# Mutations in a helical minibinder against a DUF255 domain-containing protein

The site on this bacterial DUF255 domain-containing protein posed a mixed chemical problem: a binder had to cover largely nonpolar helices while also meeting a neighboring region of both positive and negative charges. The starting design was a 63-residue minibinder of two helices joined by a loop. All structures and binding changes came from a computational model that assessed predicted interfaces, and none was measured.

Target sequence: MKALLYILFIFCFSFSQHNSDHIKVVEHKKSWKAYRAGVEIPKSHFFNILNDEYHRDQSKAYEKKFMNQRFKLSCFMCGNSTLGILSLAANNMQMVNYTLYGYLLSNFLKRILRVKNVDVSYEEALKMANEYNQTISGKGKIAI

Starting binder sequence: MKKKLIVFFLILFYESLRMILGYVRYKFFPETYSLEDFEDIEEEMDRYFLRFLRYYLRYRRSQ

The two are predicted to dock like this:
């Protein structure tokens, strides 16, 4: 019993330590995602690790504006869908149609007020990650 | 038609609650949040909802 727990602990420890500081960049729908230690990291965190202050700040501003906008739209859509359900229960089809128009309006506003991000291409991000990973590997050879 | 509209609004309500919870996750656990996955899910749901609305408007015209 203790031996099994010890083996599981060593396996988990070894797995979590392997390439834990390396950054992996994966292509995603004409864009990219960054992973560190098998966990996806935001683009703002990726640029922060690489000391790219410009793209870090741009990505952080984008993330904040996007999430704030989506929160407001989500609150509106929650109320709008609730109103749609209540209108159906009351057989008020005119109000049902208004709630459908409300959904269309929110989608229209989302497209017109789209938050833009200043980003690098997948190829550039991959190059940046590889350069960073080489720097880490070089630092690991200090012992001589 | 009413049954399909009820399902449509229930899905919309459920999705909006998921987005609100996603904002809570972003606010309190920003290092674990994936914006790209959120955008992908949102695009898929928007296509579904717009397809349903097109179907509903055609149904309404035929009445």
């Amino acid at each position: 019993m203790k031996a099994l727990l010890y083996i599981l602990f060593i396996f988990c420890f070894s797995f979590s330590q392997h390439n834990s500081d390396h950054i992996k960049v994966v292509e995603h729908k004409k864009s990219w995602k960054a992973y560190r230690a098998g966990v996806e990291i935001p683009k703002s965190h990726f640029f922060n690790i690489l000391n790219d202050e410009y793209h870090r700040d741009q990505s952080k501003a984008y993330e904040k504006k996007f999430m704030n906008q989506r929160f407001k739209l989500s609150c509106f859509m929650c109320g709008n869908s609730t109103l749609g359900i209540l209108s159906l229960a009351a057989n008020n089809m005119q109000m049902v149609n208004y709630t459908l128009y409300g959904y269309l309006l929110s989608n229209f506003l989302k497209r017109i007020l789209r938050v833009k991000n200043v980003d690098v291409s997948y190829e550039e991000a991959l190059k940046m990650a590889n350069e960073y990973n080489q720097t880490i590997s070089g630092k690991g050879k200090i012992a001589i | 038609m009413k049954k399909k509209l009820i399902v449509f609004f229930l899905i919309l309500f459920y999705e909006s609650l998921r987005m609100i919870l996603g904002y809570v996750r972003y606010k309190f656990f920003p290092e674990t949040y994936s914006l790209e996955d959120f955008e992908d899910i949102e695009e898929e749901m928007d296509r579904y909802f717009l397809r349903f609305l097109r179907y509903y408007l055609r149904y309404r015209r035929s009445q």

Every mutation was made in the binder, and each mutant was built on and compared with the best design so far.

## Tryptophan in place of Phe38

Tryptophan in place of Phe38, in the second helix, left predicted binding about the same. The larger ring stayed against target Phe66 but lost target Arg70, and binder Glu42 lost its salt bridge to target Lys110. The mutation was not kept.

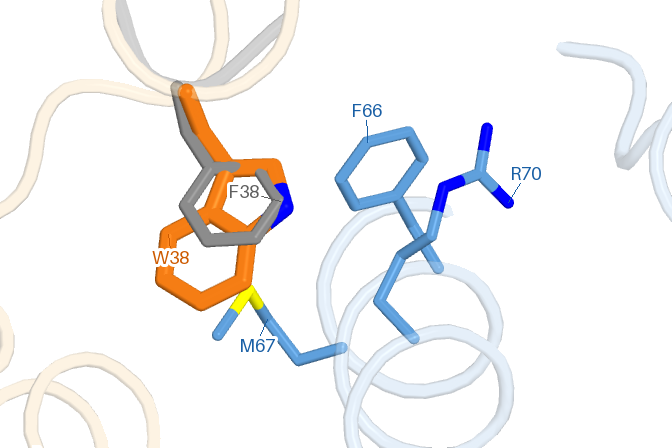
Tryptophan (orange) in place of Phe38 (gray), with target Phe66, Met67 and Arg70 (blue). Dashes in these pictures mark polar contacts in a single prediction; only those that persist from model to model count as bonds in the text.

## Tyrosine in place of Leu5

With tyrosine in place of Leu5, early in the first helix, computed binding went down. Tyrosine retained target Leu88 and reached target Met93, but binder Phe9 and Leu53 lost target Leu100 and Leu104, respectively. The ring may have disturbed neighboring packing, and leucine stayed.

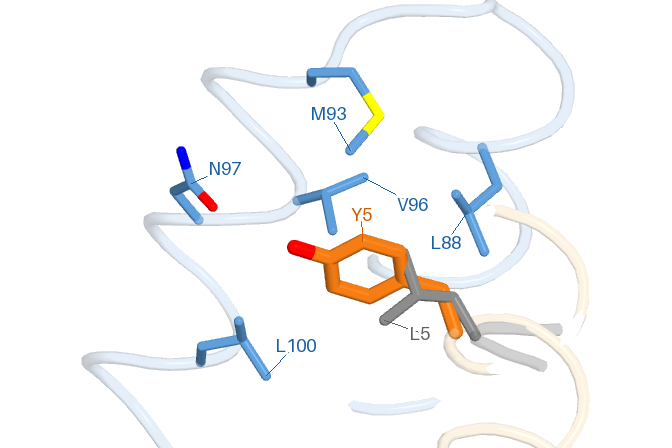
Tyrosine in place of Leu5, with target Leu88, Met93 and Val96.

## Glutamate in place of Leu53, valine in place of Arg60

Glutamate in place of Leu53 and valine in place of Arg60, both in the second helix, were together disfavored by the calculation. Leucine had rested on target Leu100, Tyr103 and Leu104, and arginine had hydrogen-bonded to target Asn97. Neither replacement held a steady contact. A carboxylate suits a nonpolar patch poorly and valine cannot form that bond, so either could have been responsible. Both were dropped.

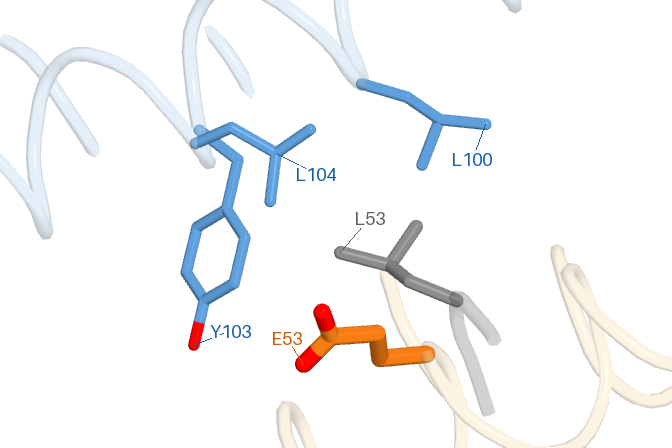
Glutamate in place of Leu53, with target Leu100, Tyr103 and Leu104.

## Isoleucine in place of Phe8, lysine in place of Glu36

The mutant with isoleucine in place of Phe8 and lysine in place of Glu36 was predicted to bind more weakly and was discarded. Isoleucine gave up the ring's contact with target Leu100. Lysine removed a like-charge pairing with target Glu40, but also a salt bridge to target Lys43, and only grazed the surface. The losses apparently outweighed the relief.

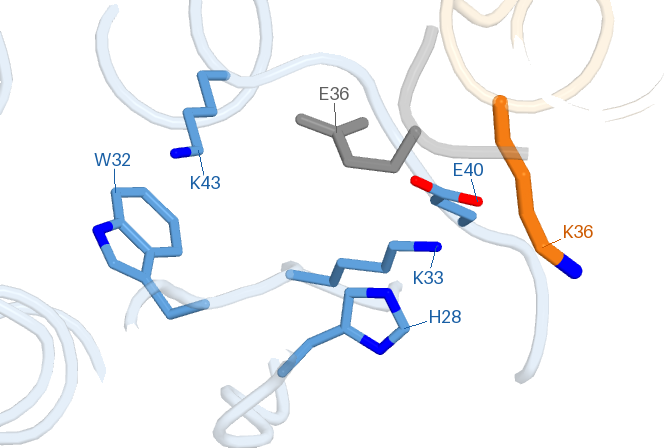
Lysine in place of Glu36, with target Lys33, Glu40 and Lys43.

## Phenylalanine in place of Leu10

Phenylalanine in place of Leu10 was predicted to be harmless but was not adopted. The ring lay against target Ile85 as leucine had, finding no new partner.

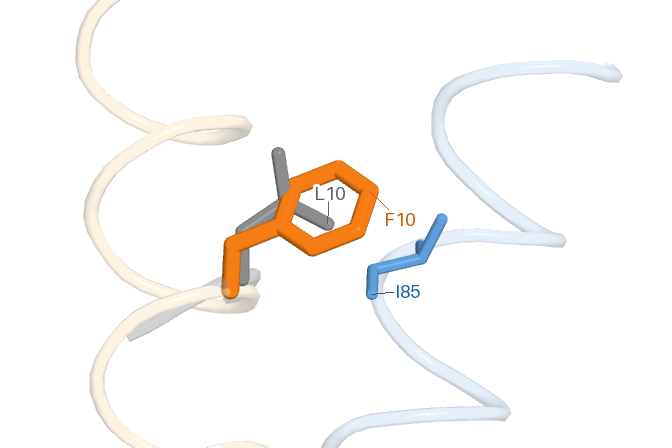
Phenylalanine in place of Leu10, with target Ile85.

## Valine in place of Leu10

Valine in place of Leu10 made little difference to computed binding, although it scarcely reached target Ile85. With larger and smaller side chains both tolerated, this contact seemed to matter little. Leucine remained.

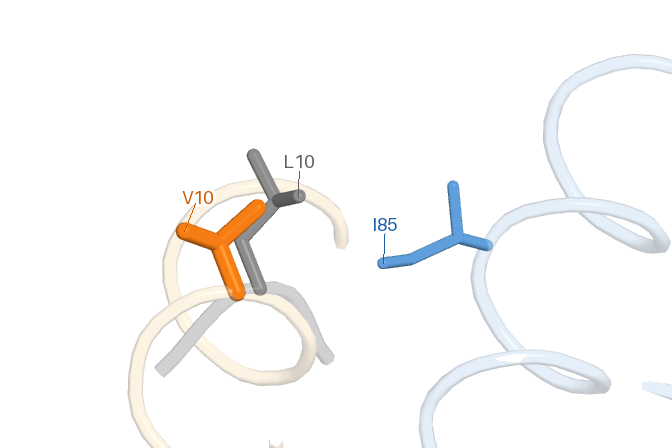
Valine in place of Leu10, with target Ile85.

## Methionine in place of Leu17, isoleucine in place of Asp46

Predicted binding held roughly level with methionine in place of Leu17 and isoleucine in place of Asp46. Methionine, like leucine, only brushed target Cys78. Isoleucine forfeited a salt bridge to target Lys110, perhaps offset by new packing of binder Met45 on target Met77. Neither mutation was retained.

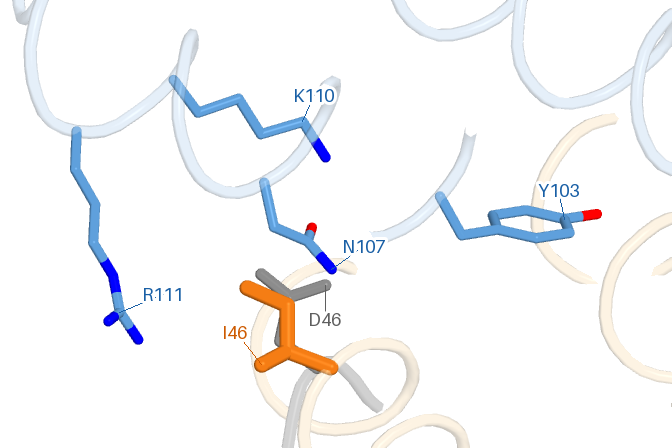
Isoleucine in place of Asp46, with target Asn107 and Lys110.

## Methionine in place of Leu12, phenylalanine in place of Leu50

Methionine in place of Leu12 and phenylalanine in place of Leu50 were jointly favored by the calculation. In the first helix, methionine kept target Tyr103 but let go of target Met77 and Ser81. In the second, where leucine had hardly reached the surface, phenylalanine settled against target Leu104 and Asn107. Binder Phe8 also gained target Tyr103, while binder Glu39 lost a hydrogen bond to target Tyr62. The ring's longer reach was a plausible cause, but neither mutation was tested alone. This mutant became the best design so far.

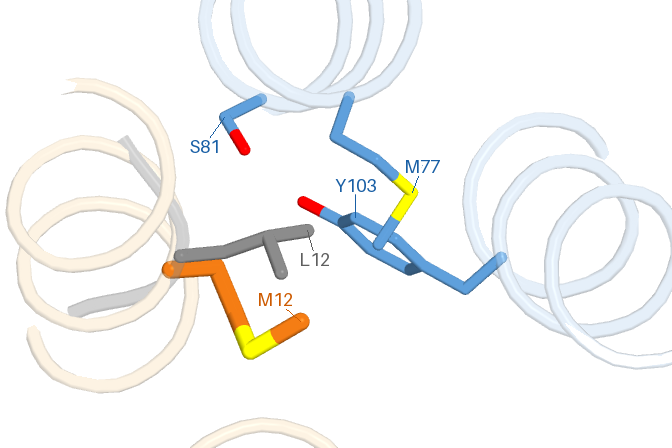
Methionine in place of Leu12, with target Met77, Ser81 and Tyr103.

## Methionine in place of Ser16

Methionine in place of Ser16, midway along the first helix, was predicted to be harmful. It met the same target residues, Met77 and Cys78, while binder Ile20 lost target Cys75. The space probably suited a small side chain, and serine stayed.

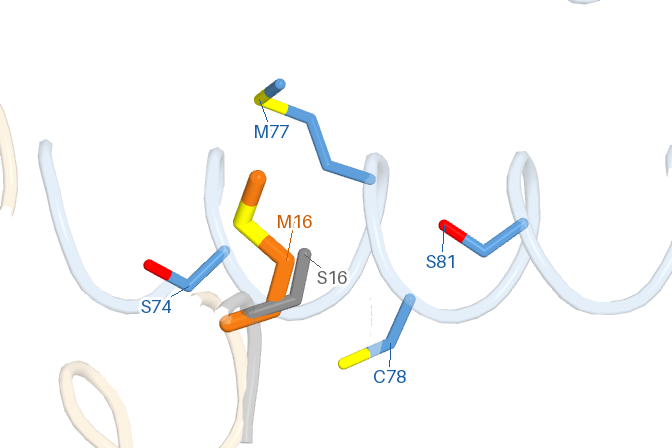
Methionine in place of Ser16, with target Met77 and Cys78.

## Lysine in place of Leu5, lysine in place of Glu42

Computed binding fell sharply with lysine in place of Leu5 and lysine in place of Glu42, and both were rejected. Lys5 traded target Val96 for Met93, bringing charge to a nonpolar patch. Glu42 had formed salt bridges with target Arg70 and Lys110; its replacement lost both and lay against Lys110, though it hydrogen-bonded to target Asn107. Charge repulsion was a likely contributor, but the two effects were not separated.

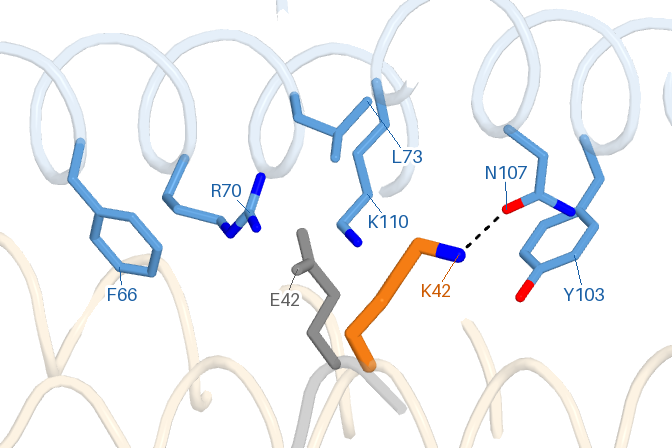
Lysine in place of Glu42, with target Arg70, Asn107 and Lys110.

## Isoleucine in place of Leu17, tyrosine in place of Met19

Predicted binding was weaker with isoleucine in place of Leu17 and tyrosine in place of Met19, so neither was kept. Position 17 still just skimmed target Cys78, tyrosine made fuller contact with target Ser74, and binder Glu39 regained its bond to target Tyr62. These contacts did not explain the decline.

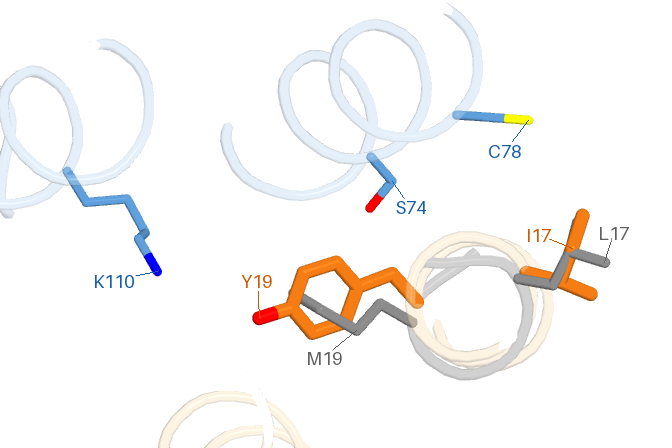
Isoleucine in place of Leu17 and tyrosine in place of Met19, with target Ser74 and Cys78.

## Glutamine in place of Leu57

The calculation was indifferent to glutamine in place of Leu57, late in the second helix. Neither side chain touched the target consistently, and leucine was left alone.

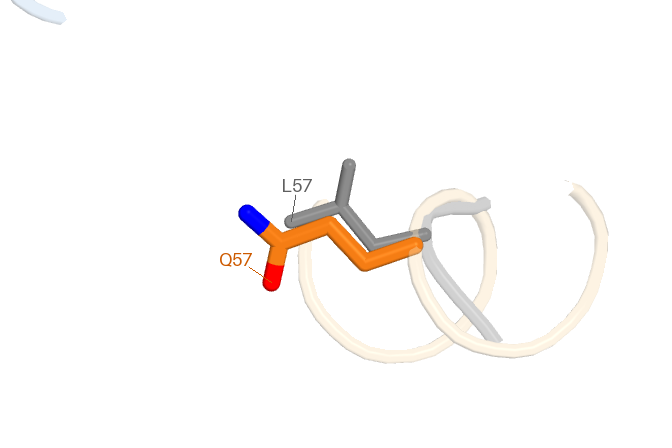
Glutamine in place of Leu57, with no target residue near enough to draw.

## Arginine in place of Lys2

Arginine in place of Lys2 left computed binding essentially unchanged and was not adopted. It preserved the hydrogen bond to target Asn91 and added one to the backbone of target Leu88, perhaps too exposed to count for much.

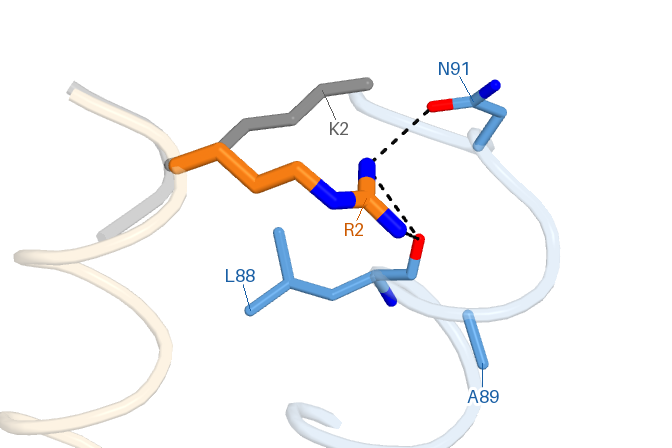
Arginine in place of Lys2, with target Leu88, Ala89 and Asn91.

## Lysine in place of Glu39

The mutant with lysine in place of Glu39 was predicted to bind more tightly and became the best design so far. Lysine kept the packing on target Phe66 and hydrogen-bonded to target Tyr62, while binder Glu36 no longer sat close to target Glu40. Glutamate had made the Tyr62 bond in some earlier designs, so that bond alone seemed an insufficient explanation. A positive charge in this acidic stretch of the second helix may also have eased repulsion.

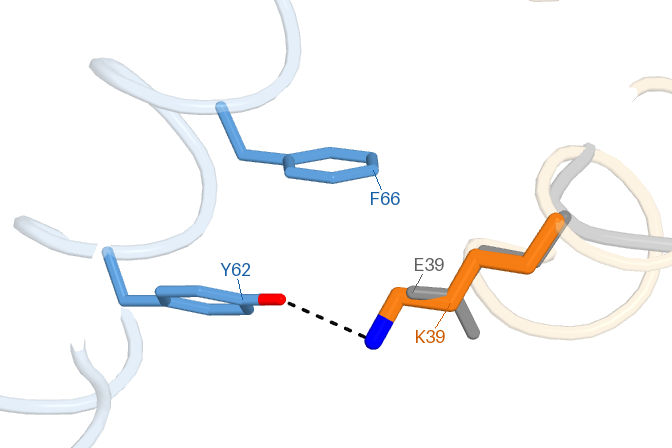
Lysine in place of Glu39, with target Tyr62 and Phe66.

## Arginine in place of Lys2, alongside Lys39

On the new background, arginine in place of Lys2 was predicted to be neutral. Lysine here already bonded to target Asn91 and the target Leu88 backbone, and arginine merely reproduced this. Lysine stayed.

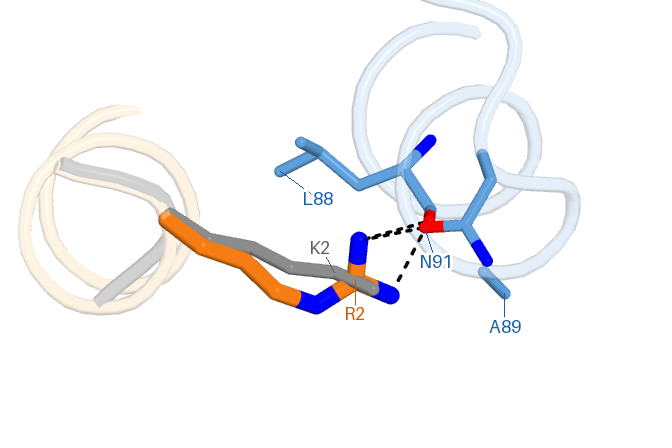
Arginine in place of Lys2, beside target Leu88, Ala89 and Asn91.

## Tyrosine in place of Glu31

Tyrosine in place of Glu31, in the binder's loop, hardly moved computed binding and was set aside. Glutamate had lightly touched target Glu40, Ile41 and Pro42, and tyrosine brushed only Glu40.

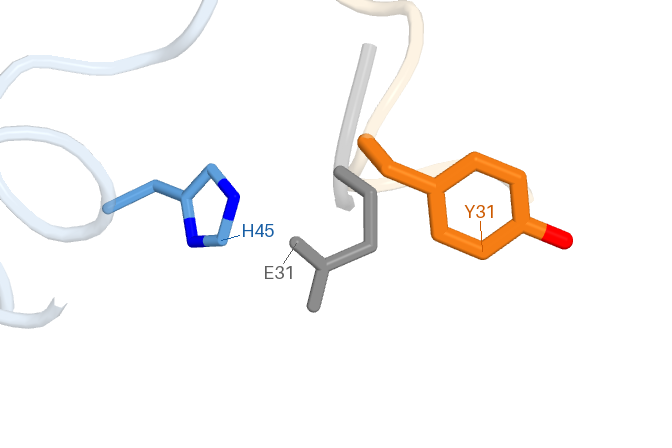
Tyrosine in place of Glu31, with target His45.

## Phenylalanine in place of Tyr23, asparagine in place of Glu31

Phenylalanine in place of Tyr23 with asparagine in place of Glu31 gave similar predicted binding. The ring still packed against target Met67 and Phe71, suggesting that the lost hydrogen bond to target Asn68 was dispensable. Asparagine only grazed target Val39. Neither was carried forward.

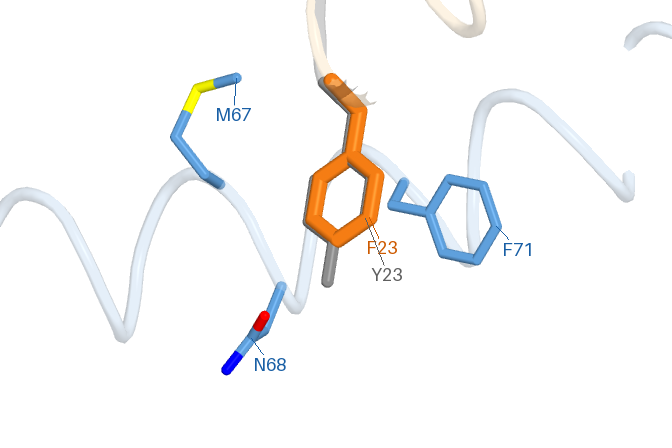
Phenylalanine in place of Tyr23, with target Met67, Asn68 and Phe71.

## Valine in place of Phe9, histidine in place of Met12

Valine in place of Phe9 with histidine in place of Met12 was disfavored by the calculation. Valine retained target Gly84, Ile85 and Leu88 and gained Ser81, but lost Val96, Thr99 and Tyr103. Histidine kept target Tyr103 and added Met77, while binder Phe50 lost target Leu104 and Asn107. Shrinking the ring probably underfilled a pocket, though the more polar histidine may have shared the cost. Both were dropped.

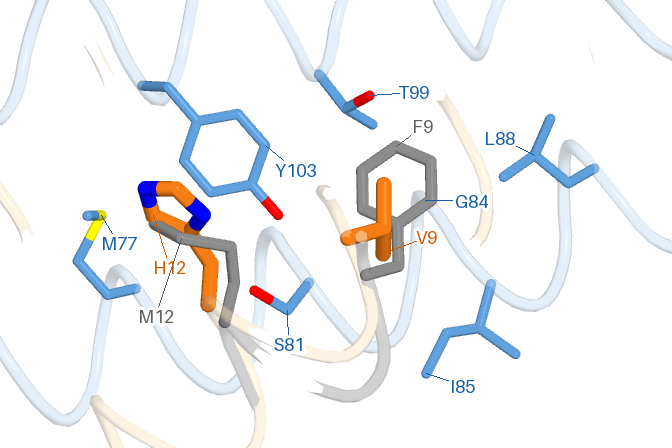
Valine in place of Phe9 and histidine in place of Met12, with target Ile85, Leu88, Thr99 and Tyr103.

## The final design and the target's preferences

The best design overall carried methionine in place of Leu12, lysine in place of Glu39 and phenylalanine in place of Leu50. Its interface was modelled with confidence, and its predicted binding was far stronger than that of the starting design.

Final binder sequence: MKKKLIVFFLIMFYESLRMILGYVRYKFFPETYSLEDFKDIEEEMDRYFFRFLRYYLRYRRSQ

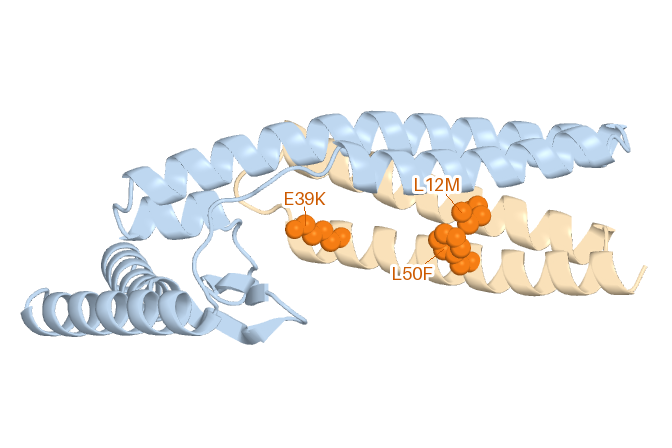
The final complex, with the target pale blue, the binder pale orange and the mutated side chains as orange spheres.

The predictions favored nonpolar coverage of the target surface from Leu88 to Leu104: leucine at binder positions 5 and 53, phenylalanine at 8, 9 and 50, and methionine at 12. Apart from position 5, this evidence came from paired mutations. They also favored a small residue at binder position 16, against target Met77 and Cys78, and lysine at 39, beside target Tyr62 and Phe66. Less certainly, they supported binder Glu42 facing target Arg70 and Lys110, and binder Arg60 reaching target Asn97.

Binder positions 2, 10, 23, 31, 38, 46 and 57 tolerated the replacements tried. The calculation argued against extra bulk at binder positions 5 and 16, and against mutants that shrank the rings at 8 or 9, put charge on the nonpolar surface, or set lysine against target Lys110.